# Fitting a nanobody to a charged helical surface of ORF108

A protein surface rich in charged side chains poses an awkward chemical problem. Water already solvates those groups well, so a binder that covers them must offer something in return. The site on the bacterial protein ORF108 was such a surface, mostly helical, with glutamate, lysine and arginine interspersed among alanine, valine and threonine.

Target sequence: MKVNLSFVPPGGGESDYSLPIEMPEIPRAGDYLSVEREGHVGTENFIVRRTWWNLHFDEAKGAGTTKEIWVECEFALSPFSSESHKRSCAVYETRKGKLLEFDESMY

Starting nanobody, 117 residues: QVQLQESGGGLVQPGGSLRLSCAASGSITDNNLAGWYRQAPGKQREPVAISLNEDSPVYAEPVKGRFTISRDNAQNKVYLQMNSLKPEDTAVYYCWLLDLRTDRRSWGQGTQVTVSS

Computed backbone of the complex, before any changes:
Amino acid sequence: MKVNLSFVPPGGGESDYSLPIEMPEIPRAGDYLSVEREGHVGTENFIVRRTWWNLHFDEAKGAGTTKEIWVECEFALSPFSSESHKRSCAVYETRKGKLLEFDESMY
Amino acid sequence: QVQLQESGGGLVQPGGSLRLSCAASGSITDNNLAGWYRQAPGKQREPVAISLNEDSPVYAEPVKGRFTISRDNAQNKVYLQMNSLKPEDTAVYYCWLLDLRTDRRSWGQGTQVTVSS
């Protein structure tokens, strides 16, 4: 199932960047996401905020399809965040006054 | 552990300027985030400005356009130029350093800034 992940500042706002990811199901609000980049130490970390469904209804067929699925994810820190991700979180904490972190009990 | 010493705080009238300085006992490199936080009485400590490296400043919205952060890695110094000061800028200002490789955080002792007529 193709999902478009949209990465936004803590609390929401303009998308920083997005990634198309093949996923077995749609992640739910509050889920933790960790993105690994090949050749990099650590992960980019986010908390799922909400999902957008773009649907198409074919009047001639009387049937619809899902065109796109977008999952909005907020920047968050984890114990394994990469250095570049920590910089991004520091930028957002400074600009927005908001910092999200993974619950340490999961690690 | 890096130790941090702030200086340059004081009493100033609204519209005035102050320059804060922070001296670090150890090396500041591009693997360090350096910056300033402040804490007003009865409030939580909040970020003011952060320097990602010598040329990449980031500001909290309330101070953008009035404050300028800079740092000198060669001299292990961090600065905050505060212009157009307002009574709401009254707080203890803390120098802050984060080593991104180790997650080690260091805080200064703080310097009082008071903006009052």
């Amino acid at each position: 199932m193709k999902v478009n992940l949209s990465f936004v500042p803590p609390g929401g706002g303009e998308s920083d960047y997005s990634l198309p990811i093949e996923m077995p199901e749609i992640p739910r609000a509050g889920d933790y996401l960790s993105v690994e980049r090949e050749g990099h130490v650590g992960t980019e970390n986010f908390i799922v905020r909400r999902t957008w469904w773009n649907l198409h209804f074919d009047e001639a067929k009387g049937a619809g399809t899902t065109k796109e699925i977008w999952v909005e994810c907020e920047f968050a820190l984890s114990p394994f965040s990469s250095e570049s991700h920590k910089r991004s979180c520091a930028v957002y904490e400074t600009r927005k006054g908001k910092l999200l972190e993974f619950d340490e009990s999961m690690y | 552990q890096v130790q941090l010493q702030e200086s340059g705080g004081g009493l100033v009238q609204p519209g005035g300027s102050l320059r804060l300085s922070c001296a670090a006992s150890g090396s500041i490199t591009d693997n360090n985030l350096a910056g300033w936080y402040r804490q007003a009485p009865g409030k939580q400590r909040e970020p003011v400005a952060i320097s990602l490296n010598e040329d990449s400043p980031v500001y909290a919205e309330p101070v953008k356009g009035r404050f300028t952060i800079s740092r000198d890695n060669a001299q292990n110094k961090v600065y905050l130029q505060m212009n157009s000061l307002k009574p709401e800028d009254t707080a203890v200002y803390y120098c802050w350093l984060l080593d991104l490789r180790t997650d080690r955080r260091s805080w200064g002792q703080g310097t009082q800034v008071t903006v009052s007529s």

Residues are numbered sequentially along each chain, not by an antibody scheme. All structures and all gains or losses in binding described here were computed, and none was checked by measurement.

At the start, the nanobody's CDR3 loop met the target's Glu83, Lys86 and Arg87, while CDR2 reached from Arg87 to Arg95. CDR1 also touched Arg87, and a framework proline lay against the target's Thr94. Each candidate was made from, and compared with, the working design, meaning the best one up to that point.

## V58D

With V58D in CDR2, the candidate was predicted to bind more tightly. The nanobody's Val58 had rested against the target's Val91, Thr94 and Arg95. Aspartate gave up the first two contacts but stayed against Arg95 and formed a salt bridge with it, suggesting that charge pairing was worth more here than broad nonpolar contact. Elsewhere, the nanobody's Pro47 reached the target's Gly97, and its Arg105 paired with the target's Glu93. This candidate became the working design.

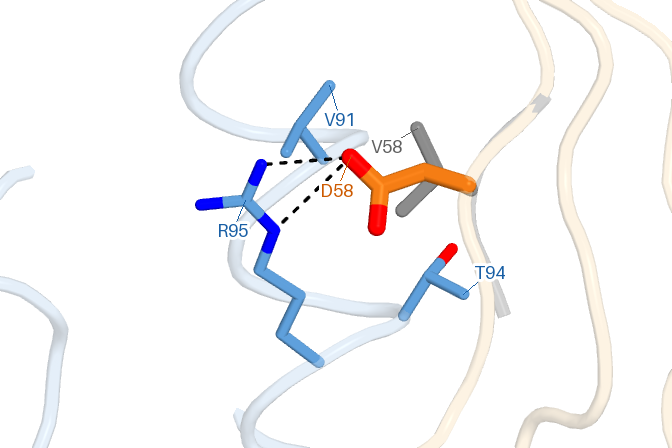
V58D beside the target's Val91, Thr94 and Arg95, with the old side chain gray, the new one orange and target residues blue. Here and below, any dashes link polar atoms that lie close in one sampled model; the text goes by what most predictions agree on, which may be fewer bonds.

## L52P and L100K

Combining L52P in CDR2 with L100K in CDR3 gave a candidate predicted to bind much more weakly, and no reliable complex emerged. Leu52 had touched the target's Val91 and made a backbone hydrogen bond to Arg87, while Leu100 had nestled among the target's Glu83, Lys86 and Arg87. Proline restricts the backbone, and lysine would bring positive charge near two basic residues. Either could have been responsible, and neither was kept.

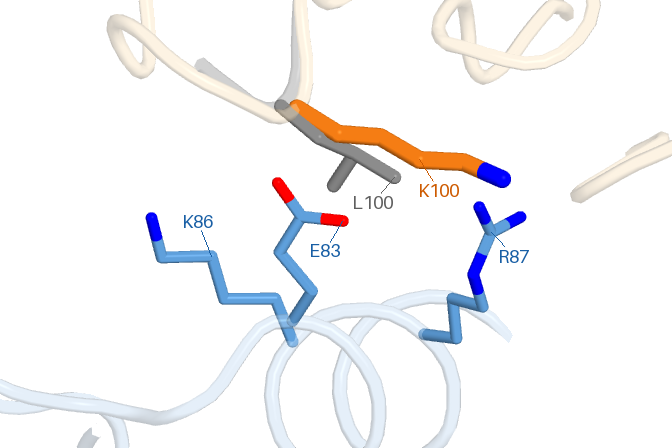
L100K, overlaid on the earlier design's pose, with the target's Glu83, Lys86 and Arg87.

## R105Q

The CDR3 edit R105Q was predicted to make binding much weaker. Arg105 had formed a salt bridge with the target's Glu93. Glutamine can hydrogen-bond, but it is shorter and uncharged, so the loss of that pair was a plausible cause. The model could not place this candidate with confidence, leaving its contacts unknown, and arginine stayed.

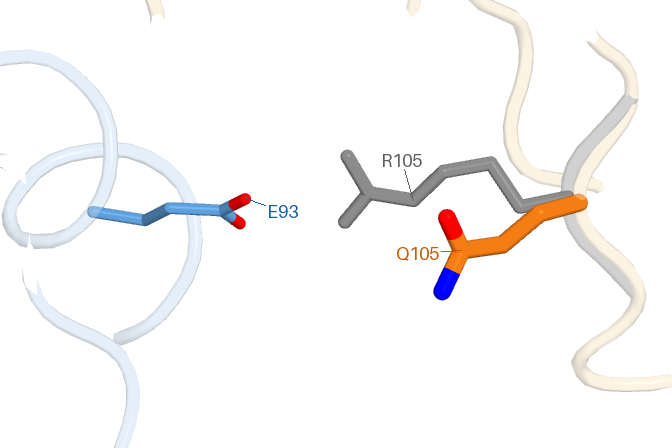
R105Q, superimposed on the earlier design's pose, with the target's Glu93.

## L100A

Trimming the CDR3 leucine with L100A produced a nanobody predicted to bind far more weakly. Leu100 had lain against the target's Glu83, Lys86 and Arg87, with a backbone hydrogen bond to Lys86. Alanine kept only the Glu83 contact, and the nanobody's Arg105 lost its salt bridge too. Lysine and arginine have long hydrocarbon stems, which leucine probably covered in a way that a methyl group could not.

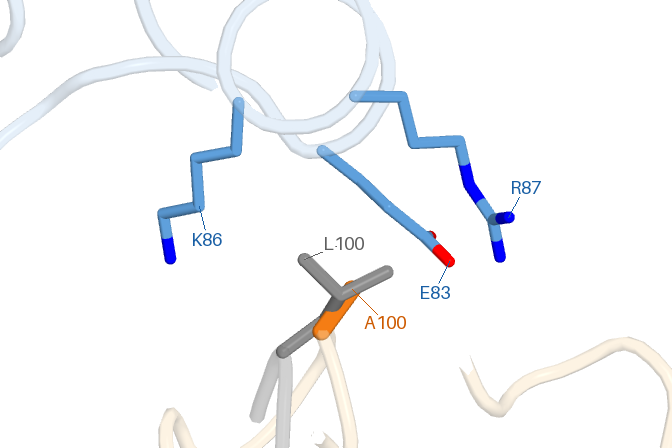
L100A beside the target's Glu83, Lys86 and Arg87.

## D58T

After D58T, the candidate was expected to bind much more weakly. Threonine, branched like the original valine, touched the target's Val91, Thr94 and Arg95 but could not replace aspartate's salt bridge to Arg95. The nanobody's Pro47 also left the target's Gly97, and its Arg105 parted from Glu93. A hydroxyl was apparently a poor substitute for a negative charge, and Asp58 remained.

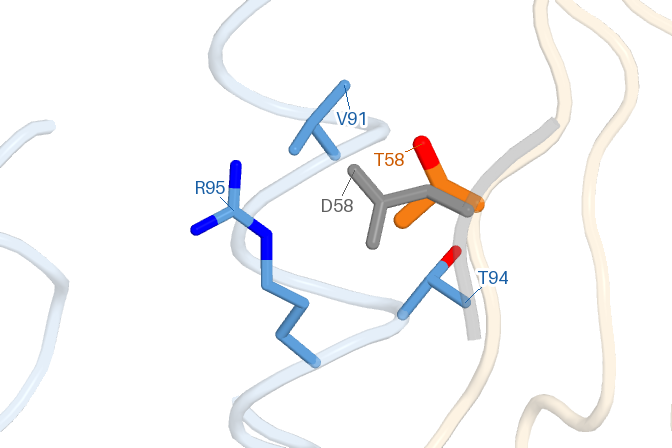
D58T with the target's Val91, Thr94 and Arg95.

## L100Y

L100Y was predicted to weaken binding greatly. No dependable pose was found, so tyrosine's contacts could not be compared with leucine's fit against the target's Glu83, Lys86 and Arg87. The rigid ring may have been too bulky. Taken with alanine, this suggested a need for a particular size and shape, and leucine was retained.

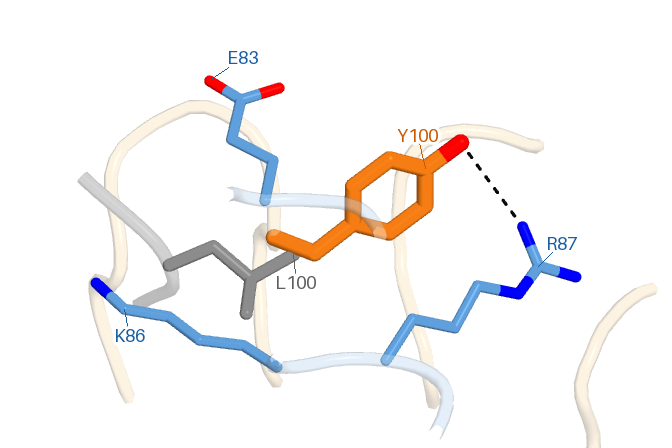
L100Y near the target's Glu83, Lys86 and Arg87.

## N31K and L33I

The candidate carrying N31K and L33I, both in CDR1, was predicted to bind more tightly. Asn31 had only grazed the target's Glu83, whereas the longer, positively charged lysine lay against it and formed a salt bridge. Ile33 touched the target's Arg87 as leucine had, and the nanobody's Leu52 gained side-chain contact with that arginine. The new charge pair was an attractive explanation, although this candidate alone could not separate the edits. Both joined Asp58 in the working design.

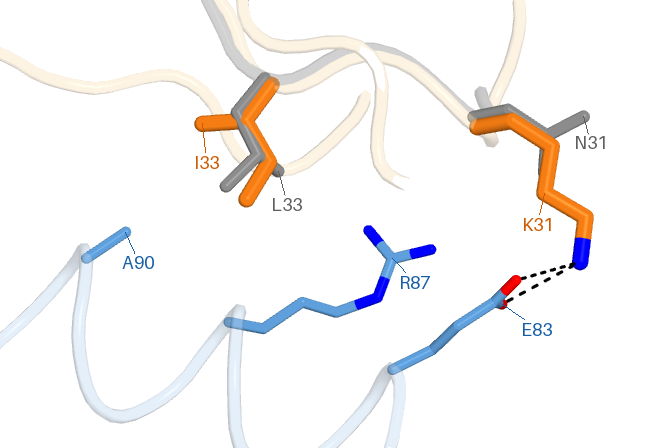
N31K and L33I with the target's Glu83, Arg87 and Ala90.

## D58V

Restoring the original valine with D58V left the nanobody predicted to bind more weakly. Val58 regained the target's Val91 and Thr94 and still touched Arg95, but without a salt bridge. The nanobody's Pro47 lost the target's Gly97, while its Leu100 picked up Glu83. Aspartate's advantage therefore persisted alongside the edited CDR1, and it stayed.

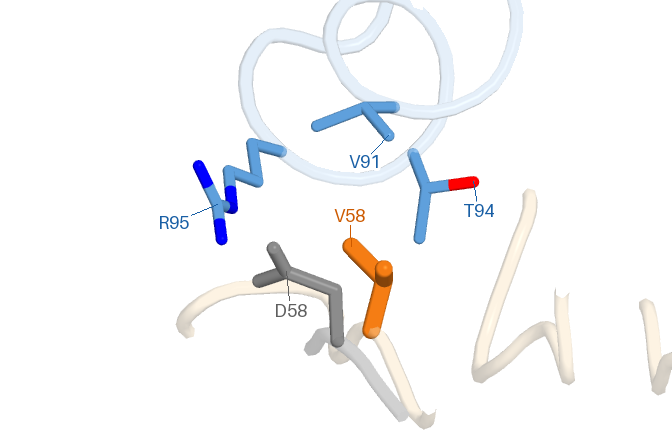
D58V against the target's Val91, Thr94 and Arg95.

## I33L

With the reversion I33L, predicted binding was essentially unchanged. Both isomers rested on the target's Arg87, and the loss of contact between the nanobody's Leu52 and that arginine's side chain had no evident cost. Because Lys31 was still present, this result pointed to N31K as the main source of the earlier CDR1 gain. The working design kept Ile33.

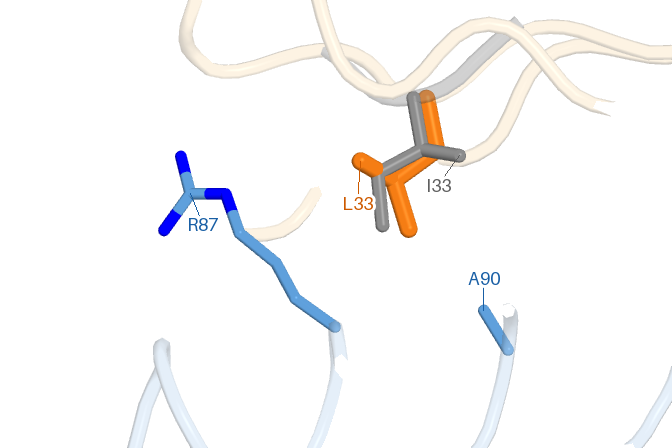
I33L beside the target's Arg87 and Ala90.

## R105Q with Lys31 and Ile33 present

Applied to the updated working design, R105Q was again predicted to bind far more weakly. The edit removed the positive charge that had paired with the target's Glu93, and once more no trustworthy pose resulted. The salt bridge from the nanobody's Lys31, further along the site, apparently could not compensate.

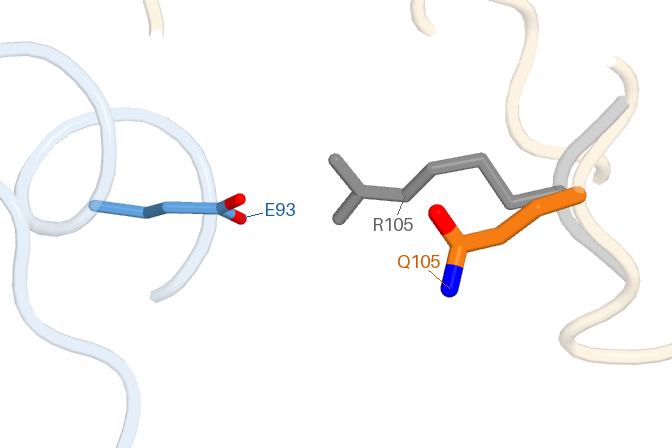
R105Q, placed on the earlier design's pose, near the target's Glu93.

## K31S and D58V

Together, K31S and D58V were predicted to make the nanobody bind more weakly. Ser31 lost lysine's salt bridge to the target's Glu83 and merely brushed Arg87, while Val58 traded the Arg95 salt bridge for wider packing. The nanobody's Pro47 and Arg105 also lost their respective contacts with the target's Gly97 and Glu93. Since D58V was unfavorable alone, serine's share was unclear. Neither edit was adopted.

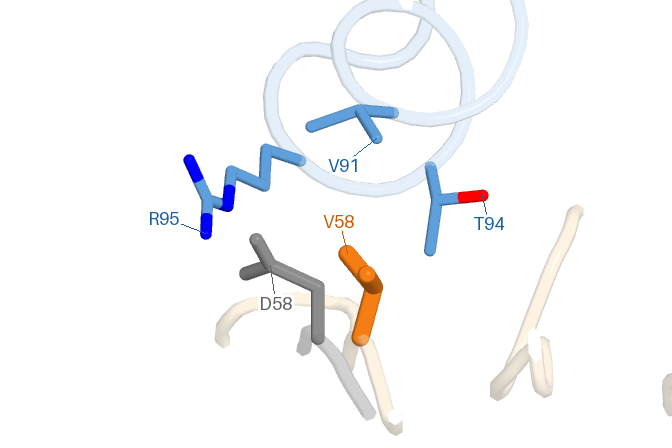
D58V with the target's Val91, Thr94 and Arg95.

## D58V and D103N

Weaker binding was also predicted when D58V was paired with the CDR3 edit D103N. Val58 again touched the target's Val91, Thr94 and Arg95 without a charge pair. Asp103 had formed a salt bridge with the target's Lys86, which the neutral asparagine scarcely reached. The outcome resembled that of D58V alone, so it did not establish that this second bridge mattered. Both aspartates remained.

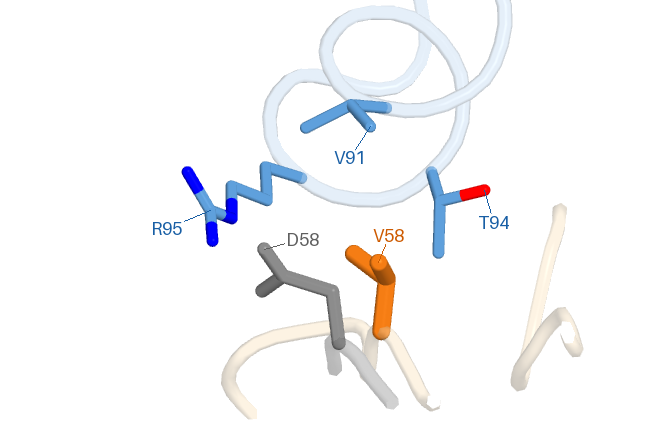
D58V next to the target's Val91, Thr94 and Arg95.

## L52Y and D58V

The two CDR2 edits L52Y and D58V yielded a candidate predicted to bind much more weakly. Tyr52 still touched the target's Arg87, but lost leucine's backbone hydrogen bond to it and the contact with Val91, which the nanobody's Ile50 picked up. Val58 again lacked the Arg95 salt bridge. The drop exceeded that from D58V alone, suggesting that the ring fitted poorly, at least alongside valine. Both edits were discarded.

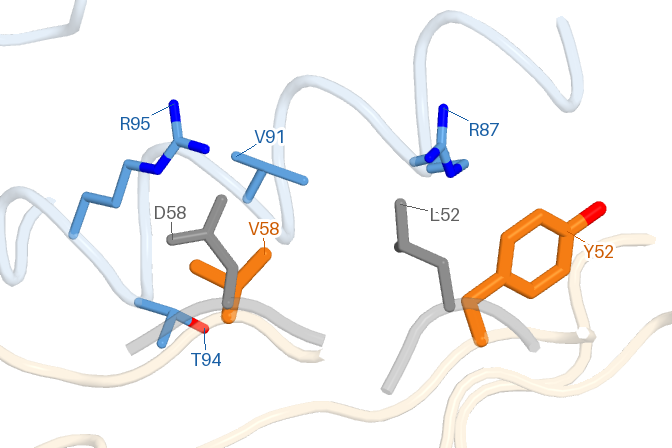
L52Y and D58V with the target's Arg87, Val91, Thr94 and Arg95.

## K31S and D103N

A nanobody bearing K31S and D103N was predicted to bind more weakly. Ser31 made no lasting contact where lysine had paired with the target's Glu83, and Asn103 hardly touched the target's Lys86, aspartate's former partner. Two salt bridges disappeared at once, so the loss could not be assigned to either. The working design stood.

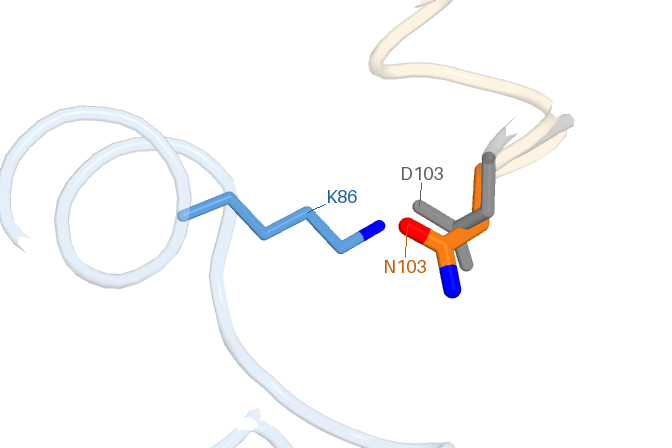
D103N beside the target's Lys86.

## D103T

On its own, D103T was predicted to bind about as tightly as the working design. Threonine replaced the salt bridge to the target's Lys86 with a hydrogen bond and close packing against the same residue. Those contacts seemed to make up for the missing charge, in contrast to threonine at position 58. With no clear gain, Asp103 stayed.

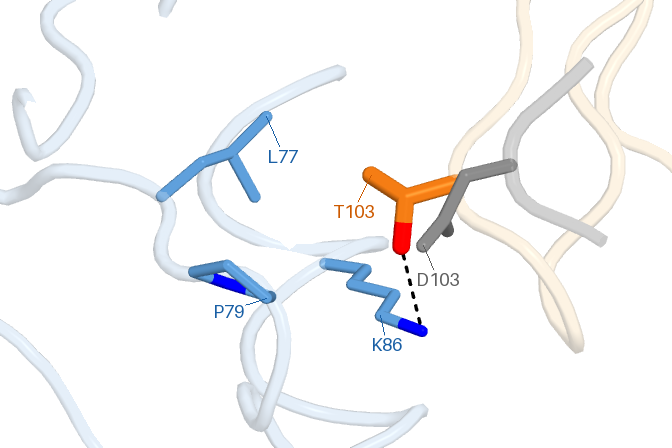
D103T with the target's Leu77, Pro79 and Lys86.

## L100Q

For L100Q, the prediction was much weaker binding, with no convincing placement on the target. Leucine had packed against the target's Lys86 and Arg87 and hydrogen-bonded to Lys86 through its backbone. Glutamine is roughly similar in size but polar. Considered with the other replacements, this suggested that the position needed nonpolar character as well as suitable bulk, and Leu100 was kept.

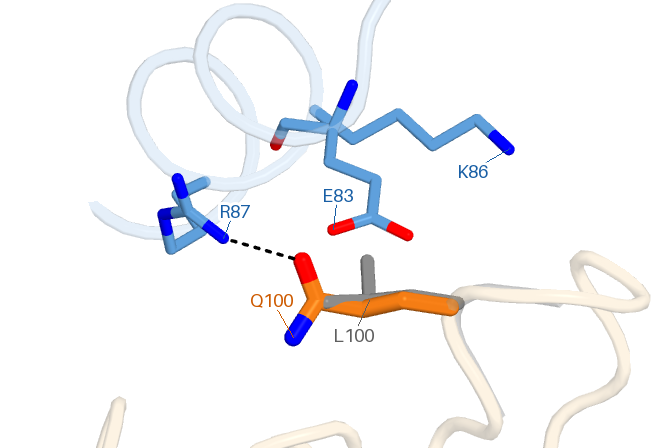
L100Q near the target's Glu83, Lys86 and Arg87.

## I33Y

Introducing I33Y in CDR1 gave a candidate expected to bind far more weakly. Tyrosine kept isoleucine's contact with the target's Arg87 and added Ala90. However, the nanobody's Asp30 lost its backbone hydrogen bond to Arg87, and its Lys31 lost the target's Glu83 altogether. The larger ring probably displaced the loop, costing its neighbors more than it gained, so isoleucine remained.

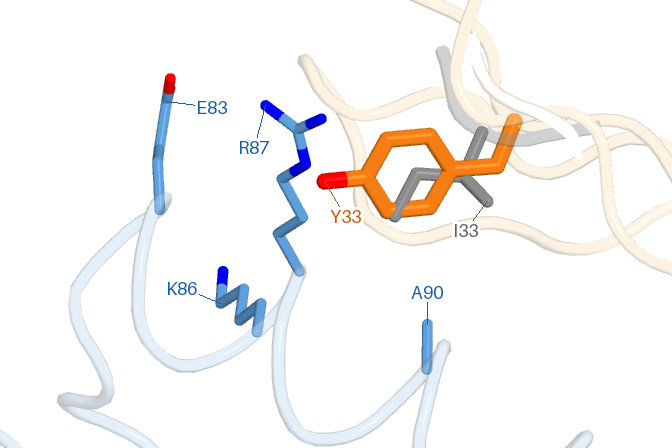
I33Y among the target's Glu83, Lys86, Arg87 and Ala90.

## A34V and D58V

When A34V in CDR1 accompanied D58V, the nanobody was predicted to bind much more weakly. Neither alanine nor valine at position 34 made sustained contact with the target. The interface changed just as it had with D58V alone, including the loss of the salt bridge to the target's Arg95, so the contacts did not explain the larger drop. Valine may have crowded the nanobody's own fold. Neither edit was kept.

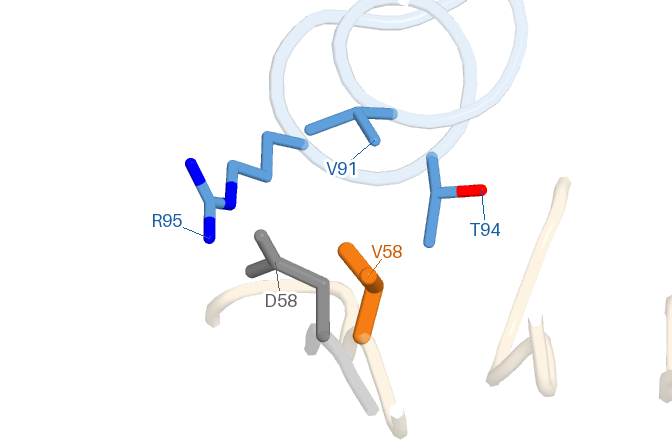
D58V alongside the target's Val91, Thr94 and Arg95.

## The final design and what the site asks of a binder

The best design overall carried N31K, L33I and V58D. It was predicted to bind much more tightly than the starting nanobody, with moderate confidence in its modelled interface.

Final sequence: QVQLQESGGGLVQPGGSLRLSCAASGSITDKNIAGWYRQAPGKQREPVAISLNEDSPDYAEPVKGRFTISRDNAQNKVYLQMNSLKPEDTAVYYCWLLDLRTDRRSWGQGTQVTVSS

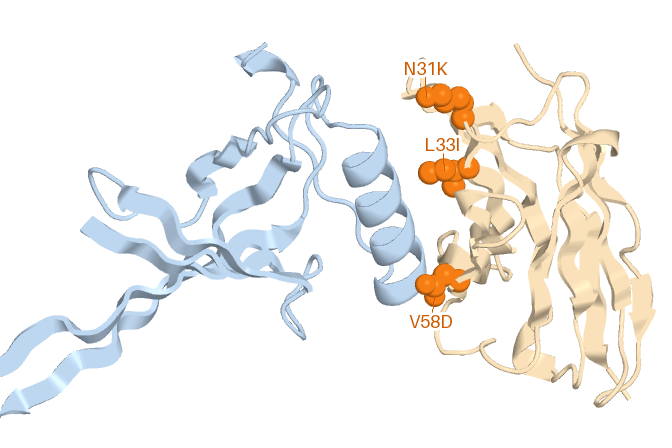
The whole final complex, with the target pale blue, the nanobody pale orange and side chains that differ from the start as orange spheres.

The predictions favored complementary charges spread along the site: the nanobody's Lys31 opposite the target's Glu83, Asp58 opposite Arg95, and Arg105 opposite Glu93. The target's Lys86 was less demanding, accepting either aspartate or threonine at nanobody position 103.

Around the target's Lys86 and Arg87, they favored medium-sized aliphatic side chains, with leucine at nanobody positions 52 and 100 and either leucine or isoleucine at 33. Backbone hydrogen bonds from the nanobody's Asp30, Leu52 and Leu100 accompanied this packing. Its Pro47 and Ile50 covered the target's Thr94, and its Tyr37 hydrogen-bonded to Glu93, although those positions were never varied.

The predictions argued against neutralizing the nanobody's Asp58 or Arg105, and against a small or polar replacement for Leu100. They also disfavored tyrosine at 33 or 100 and, less directly, tyrosine at 52 or valine at 34. On this surface, well-placed charges and snug aliphatic packing fared better than added bulk.